Client: The target is a phage tail assembly protein from Pseudomonadota, possibly one domain of it: MTDKTPIAAAVSDALDPNTVTLDYPIQRGDQVINTVKLRKPNAGELRGIKLVDLLQMDVSAVAALLPRITEPTLTAADVNRLDPADLVAIGTLTAGFFLPKAQREFLTA

The starting minibinder is: SSISESEAEAFYRLQLRNIRRLVARLRRRAREAGDPEAIRRLRRRGRRYWRNLERNFRRFMRRLRRQ

Folding the sequences together gives this model.
């Protein structure tokens, strides 16, 4: 009764607009992180981070935010191990949380 | 409320500029780290991303013009 297919699970994750499939997965001991789900931060999670920096995709601002909003939770060390190519995807998704609704439609359509 | 065509185009150009700046900053970090493969991966990902952004913008503009 546990007929699960890894392909079906991977496709489901890829269809979630807030999930990033890493082109270069993070190695964590015996564990490999292939996907990271981001959620929209609340006001408390933005403390110490300038909104304008996130809108401009500042690397330091994005890196400071990620441990607060990722599933699985990325530590600061995990964020430092992210491939720059994957930071492009993550930075653009992060900025999208704060764009006007019309602009988000460009990104999500 | 909907945005005008000129407002939509301005938003698209701003996103392109922000992404190009991000790619440039990350490319510099990869170069300083001595990682030419990361530079190639970054260029490939950036190209894929703004092609997708352009495609989505064109789709959005077609919807806007039908209104």
């Amino acid at each position: 009764m546990t007929d699960k297919t890894p392909i079906a699970a991977a496709v489901s994750d890829a269809l979630d607009p807030n999930t990033v499939t890493l082109d270069y997965p993070i190695q964590r001991g015996d564990q490999v992180i292939n996907t990271v789900k981001l959620r929209k931060p609340n006001a408390g999670e933005l403390r110490g981070i300038k909104l304008v920096d996130l809108l401009q995709m500042d690397v330091s601002a994005v890196a400071a935010l990620l441990p607060r909003i990722t599933e699985p939770t990325l530590t600061a060390a995990d964020v430092n191990r992210l491939d720059p190519a994957d930071l492009v995807a993550i930075g653009t998704l992060t900025a999208g949380f704060f764009l006007p609704k019309a602009q988000r439609e460009f990104l999500t359509a | 409320s909907s945005i005008s065509e000129s407002e939509a185009e301005a938003f698209y150009r701003l996103q392109l500029r922000n992404i190009r700046r991000l790619v440039a900053r990350l490319r510099r970090r990869a170069r300083e780290a001595g990682d030419p493969e990361a530079i190639r991966r970054l260029r490939r990902r950036g190209r894929r991303y703004w092609r997708n952004l352009e495609r989505n913008f064109r789709r959005f503009m077609r919807r806007l013009r039908r209104q």

Consultant: Every structure and effect here is a computer prediction, with nothing measured in a lab.

Client: What does L42T do, in the binder's second helix?

Consultant: It is predicted to boost binding. The starting design has no reliable placement, whereas T42 rests against target P84 and hydrogen-bonds to the backbone of A85. A small polar side chain may help locate the helix. This becomes the template, the best design so far, on which further edits are made.

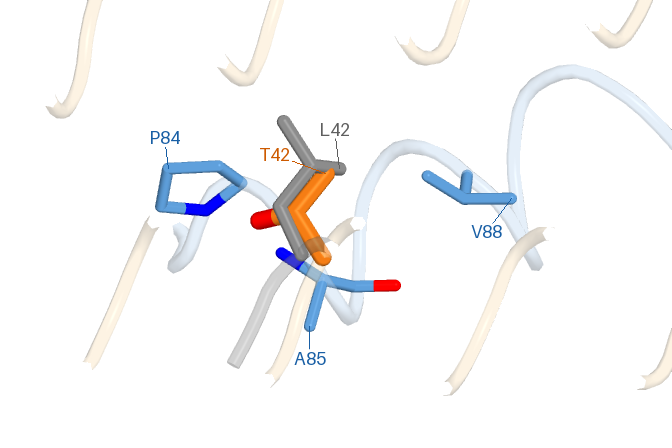
L42T near target P84, A85 and V88, with the old side chain gray, the new one orange and target residues blue. The close-ups each come from a single predicted structure, whose polar contacts are dashed; the text counts only contacts that most of the models share.

Client: And L26F, in the first helix?

Consultant: Predicted binding diminishes sharply. L26 nestles among target V59, P84, L87 and V88, but with phenylalanine the binder cannot be placed reliably. The ring is probably too bulky for that hydrophobic spot, so leucine stays.

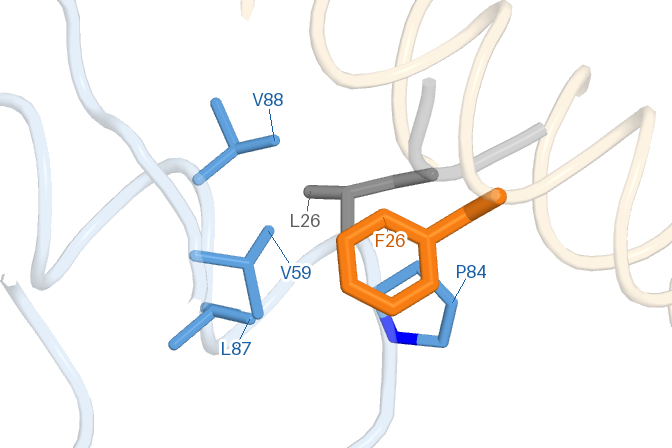
L26F with target V59, P84, L87 and V88.

Client: What about R63I, near the binder's C-terminus?

Consultant: That is predicted to diminish binding greatly. R63 forms a salt bridge with target E105, which isoleucine cannot make, and the placement becomes uncertain. This template seems to rely on the charge pair, and it keeps R63.

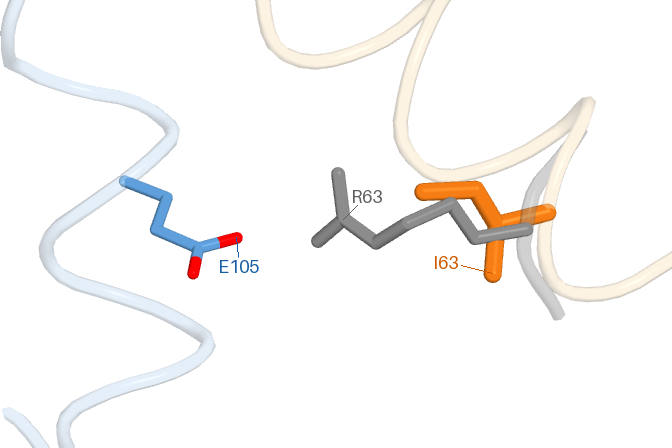
R63I laid onto the earlier design's pose, beside target E105.

Client: How does N56A fare?

Consultant: It is expected to diminish binding. Binder N56 hydrogen-bonds to the target backbone at E105, F106 and T108 and leans on F106, which alanine only grazes. Binder F11 gains target L107, but binder Q15, N18 and R25 lose their contacts with L107, Q56 and D58, respectively. Removing the hydrogen-bonding amide plausibly loosens the fit, so N56 stays.

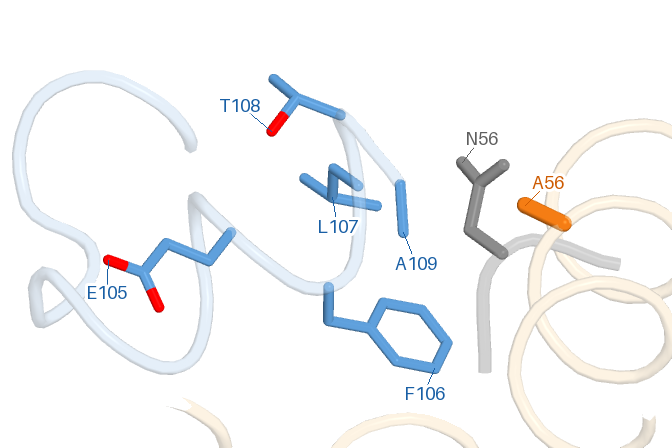
N56A with target residues E105 through A109.

Client: What happens with R29V, in the first helix?

Consultant: The prediction is diminished binding. R29 just brushes target V59, while the shorter valine makes no lasting contact, and binder N18 loses target Q56. So faint a contact hardly explains the result, though valine's poorer fit to helices may contribute. The template is unchanged.

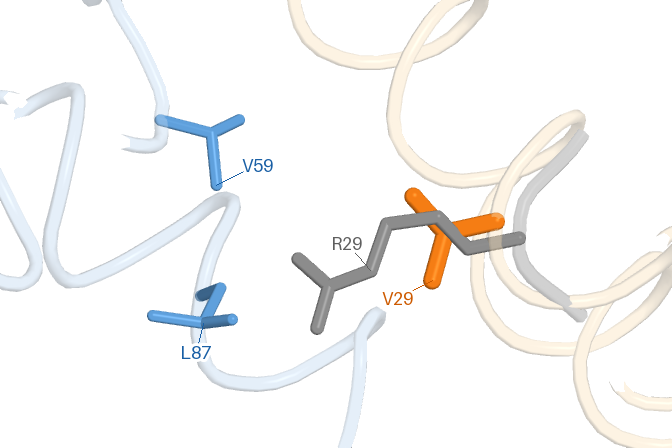
R29V near target V59 and L87.

Client: And F60Y, in the second helix?

Consultant: This edit is predicted to boost binding and is carried forward. F60 lies against target F106, and tyrosine keeps that aromatic contact while also reaching A102. The added reach may be what helps, even though binder R25 loses its salt bridge to target D58.

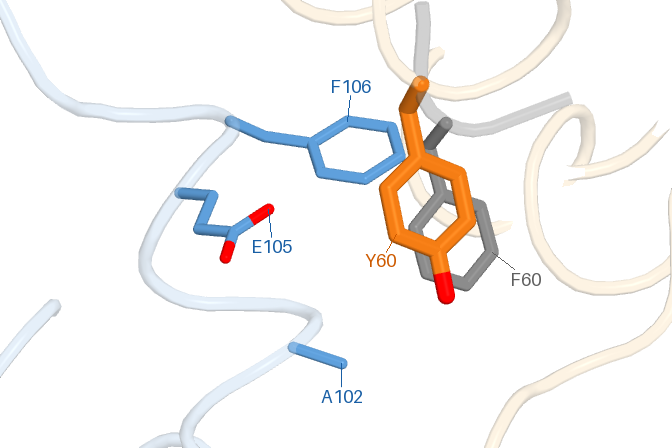
F60Y with target A102, E105 and F106.

Client: What does F57R do nearby?

Consultant: It diminishes predicted binding. Binder F57 also presses on target F106, which arginine scarcely reaches. Binder R55 loses its hydrogen bond to the backbone of target A109, and Y60 slips off A102. Thinner cover on F106 is a likely cost in this template, which retains F57.

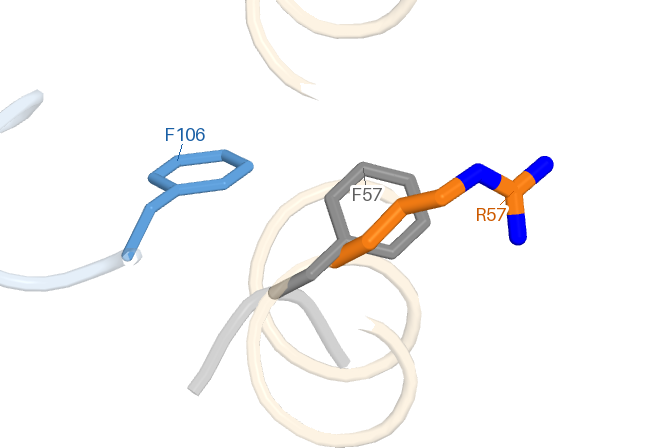
F57R beside target F106.

Client: How about Y12F/A38V/R41F/Y49D together?

Consultant: The combination is predicted to diminish binding severely, leaving no dependable placement. In the template, Y12 touches target F106 and A38 touches P84. R41 lies against target Y24, D83 and A85, with a salt bridge to D83, while Y49 covers V88, A89 and T92. Losing the bridge or putting a charge on that largely hydrophobic surface could hurt, but no single edit can be blamed. None is kept.

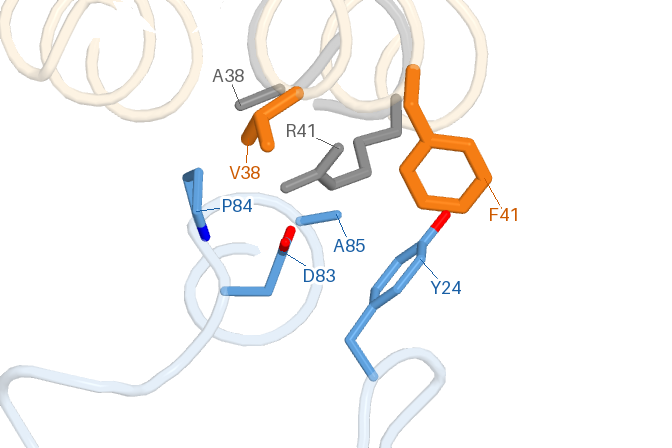
R41F and A38V laid onto the earlier design's pose, with target Y24, D83, P84 and A85.

Client: What about N56K on the binder?

Consultant: Binding is predicted to diminish. The asparagine's hydrogen bonds to the target backbone give way to a glancing contact between lysine and L107. Binder Y12, N18 and R25 also lose target F106, Q56 and V59, respectively. In this setting lysine, like alanine, seems unable to replace those bonds, so N56 remains.

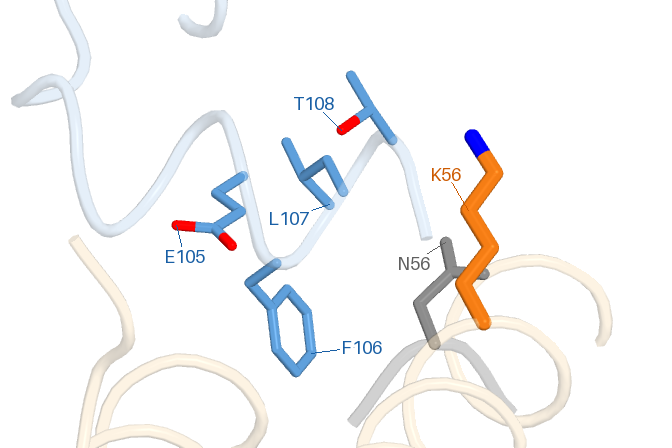
N56K with target E105, F106, L107 and T108.

Client: And I19L, in the first helix?

Consultant: It boosts predicted binding and joins the template. I19 sits against target M57, whereas leucine only skims M57, V88 and T92. The contacts do not explain the gain, although leucine generally suits a helix better.

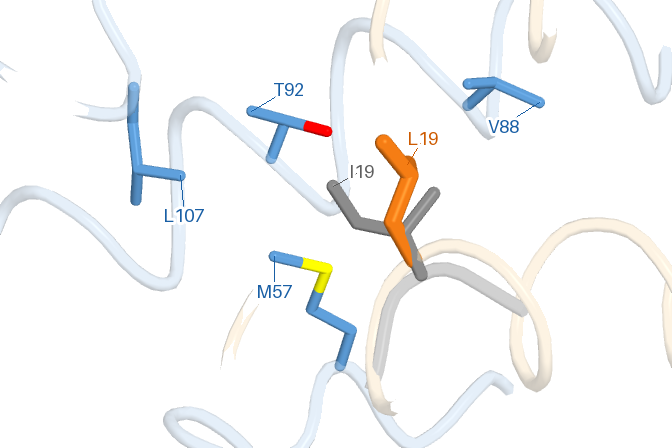
I19L with target M57, V88, T92 and L107.

Client: What comes of A38R?

Consultant: A steep loss: the edit is predicted to diminish binding. Binder A38 fits against target P84, and with arginine there is no trustworthy placement. There is probably too little room for a long side chain, so alanine stays.

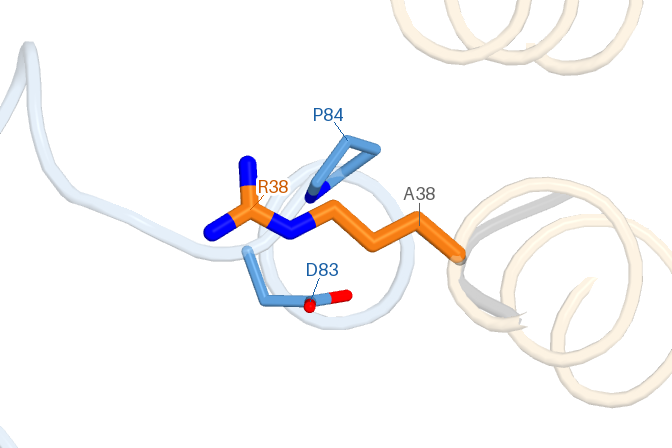
A38R near target D83 and P84.

Client: How does I3L do, in the binder's N-terminal loop?

Consultant: The prediction is a boost to binding, and the edit is kept. I3 has only slight contact with target Q103, while leucine settles against both Q103 and F106. Its different branching appears to fit better, although binder Y60 loses target A102.

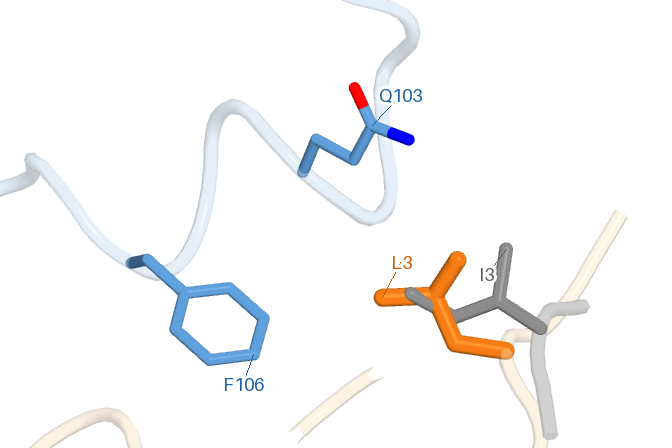
I3L with target Q103 and F106.

Client: And R25L, in the first helix?

Consultant: That is expected to diminish binding. Both side chains contact target V59, but with leucine here, binder L26 loses target V88. Arginine might also suit the nearby acidic D58 of the target, though this template has no salt bridge there. R25 stays.

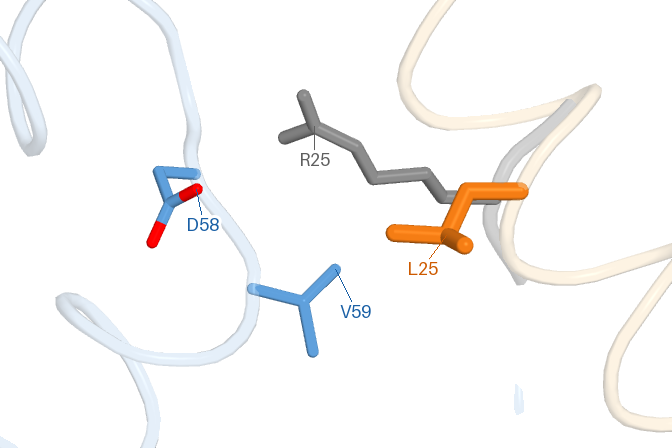
R25L with target D58 and V59.

Client: What does L53F do, in the second helix?

Consultant: It is predicted to diminish binding markedly, and leucine is retained. L53 contacts target F106, while phenylalanine contacts T92 and L107 too. Touching more is not necessarily fitting better. The ring may crowd the interface, but the contacts alone do not account for the drop.

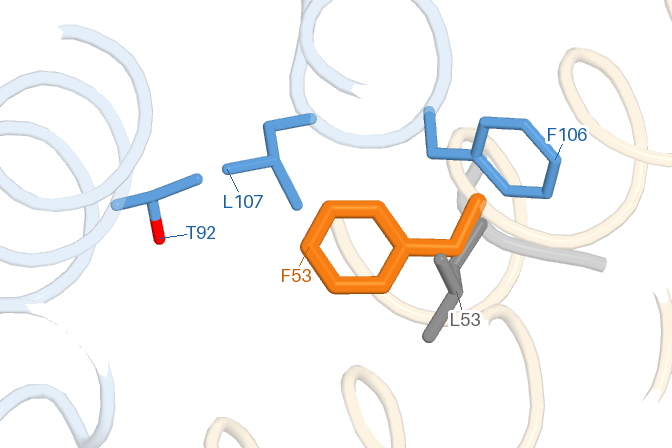
L53F with target T92, F106 and L107.

Client: What about Q15F/L22F/N56K/F57R together?

Consultant: The set is predicted to boost binding, and all of it enters the template. Binder Q15 touches target L107, and F15 adds T92. L22 touches target M57 and V88, and F22 extends that to V59, L87 and G91. K56 trades the asparagine's contacts for packing and a backbone hydrogen bond at target L107, while R57 rests on F106 as F57 does.

Elsewhere, binder L3 gains target A102, A8 gains F106 and F11 gains L107. Binder L26 loses target P84, L53 loses F106 and R55 loses its bond to A109. The new rings may fill hydrophobic space, but no edit can be credited individually. N56K and F57R each diminish predicted binding alone in earlier templates, so their surroundings may matter, or the other edits may outweigh them.

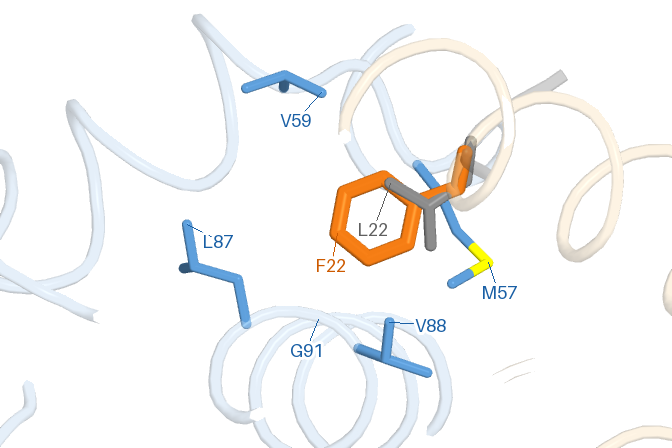
L22F with target M57, V59, L87, V88 and G91.

Client: And F15L on that template?

Consultant: Predicted binding diminishes. Leucine contacts target F106 instead of T92 and L107, and binder F11 also loses L107. The larger ring seems better at spanning this patch, so F15 stays.

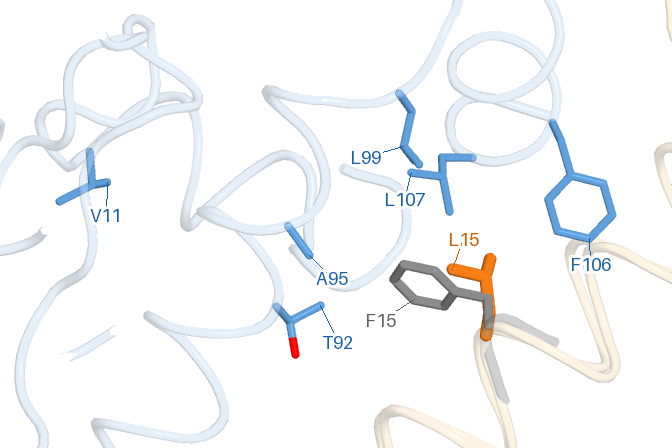
F15L with target V11, T92, A95, L99, F106 and L107.

Client: What about N52K, in the second helix?

Consultant: Predicted binding is essentially unchanged. Neither side chain makes a persistent contact with the target, which probably explains the indifference. The template keeps N52.

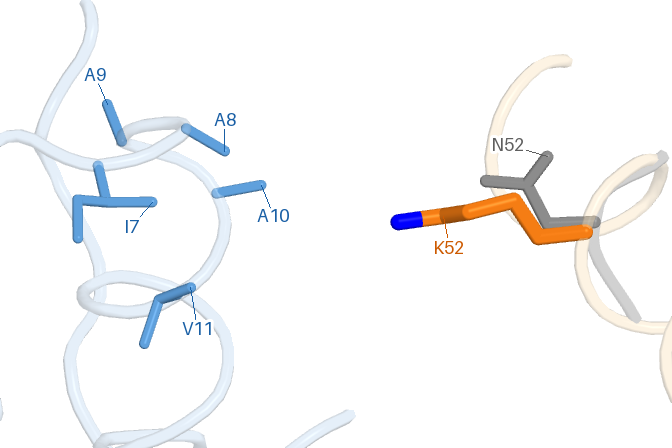
N52K with target residues I7 through V11.

Client: How does F22Y fare?

Consultant: It is predicted to diminish binding drastically. Binder F22 sits among target M57, V59, L87, V88 and G91, and tyrosine leaves the placement unresolved. Its hydroxyl likely finds neither room nor a hydrogen-bond partner in that greasy pocket. F22 stays.

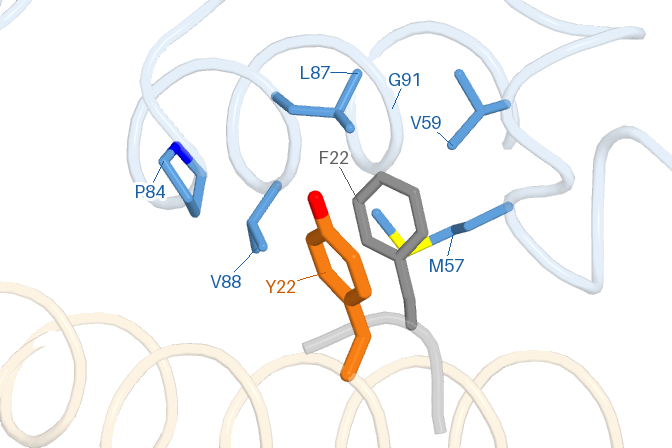
F22Y with target M57, V59, P84, L87, V88 and G91.

Client: Which design is best overall?

Consultant: The one carrying I3L/Q15F/I19L/L22F/L42T/N56K/F57R/F60Y. It has a confidently modelled interface and is predicted to bind far better than the start: SSLSESEAEAFYRLFLRNLRRFVARLRRRAREAGDPEAIRRTRRRGRRYWRNLERKRRRYMRRLRRQ

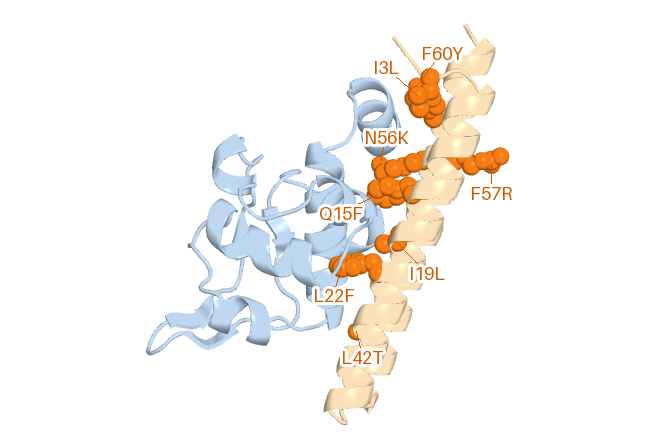
The final complex, with the target pale blue, the binder pale orange and side chains that differ from the start as orange spheres.

Client: So what does this target want from a binder?

Consultant: The predictions favor close-fitting hydrophobic cover in two areas. Around target M57, V59, L87 and V88, that means phenylalanine at binder position 22 and leucine at 19 and 26. Around target F106 and L107, it means leucine at binder position 3 and aromatic rings at 11, 12, 15 and 60. Binder Y49 covers the surface between them.

Beside target P84 and A85, they favor a small binder A38 and a hydrogen-bonding T42. Polar anchors complete the modelled interface: binder R41 and R45 pair with target D83 and D23, while binder N18, K56 and R59 bond to the target backbone at L55, L107 and A109. Binder arginines 25, 29 and 63 are best kept, and position 56 appears to need a side chain that can hydrogen-bond, with the choice depending on its surroundings.

The predictions argue against extra bulk at binder positions 26, 38 and 53, a hydroxyl on the ring at 22, and trading the ring at 15 for leucine.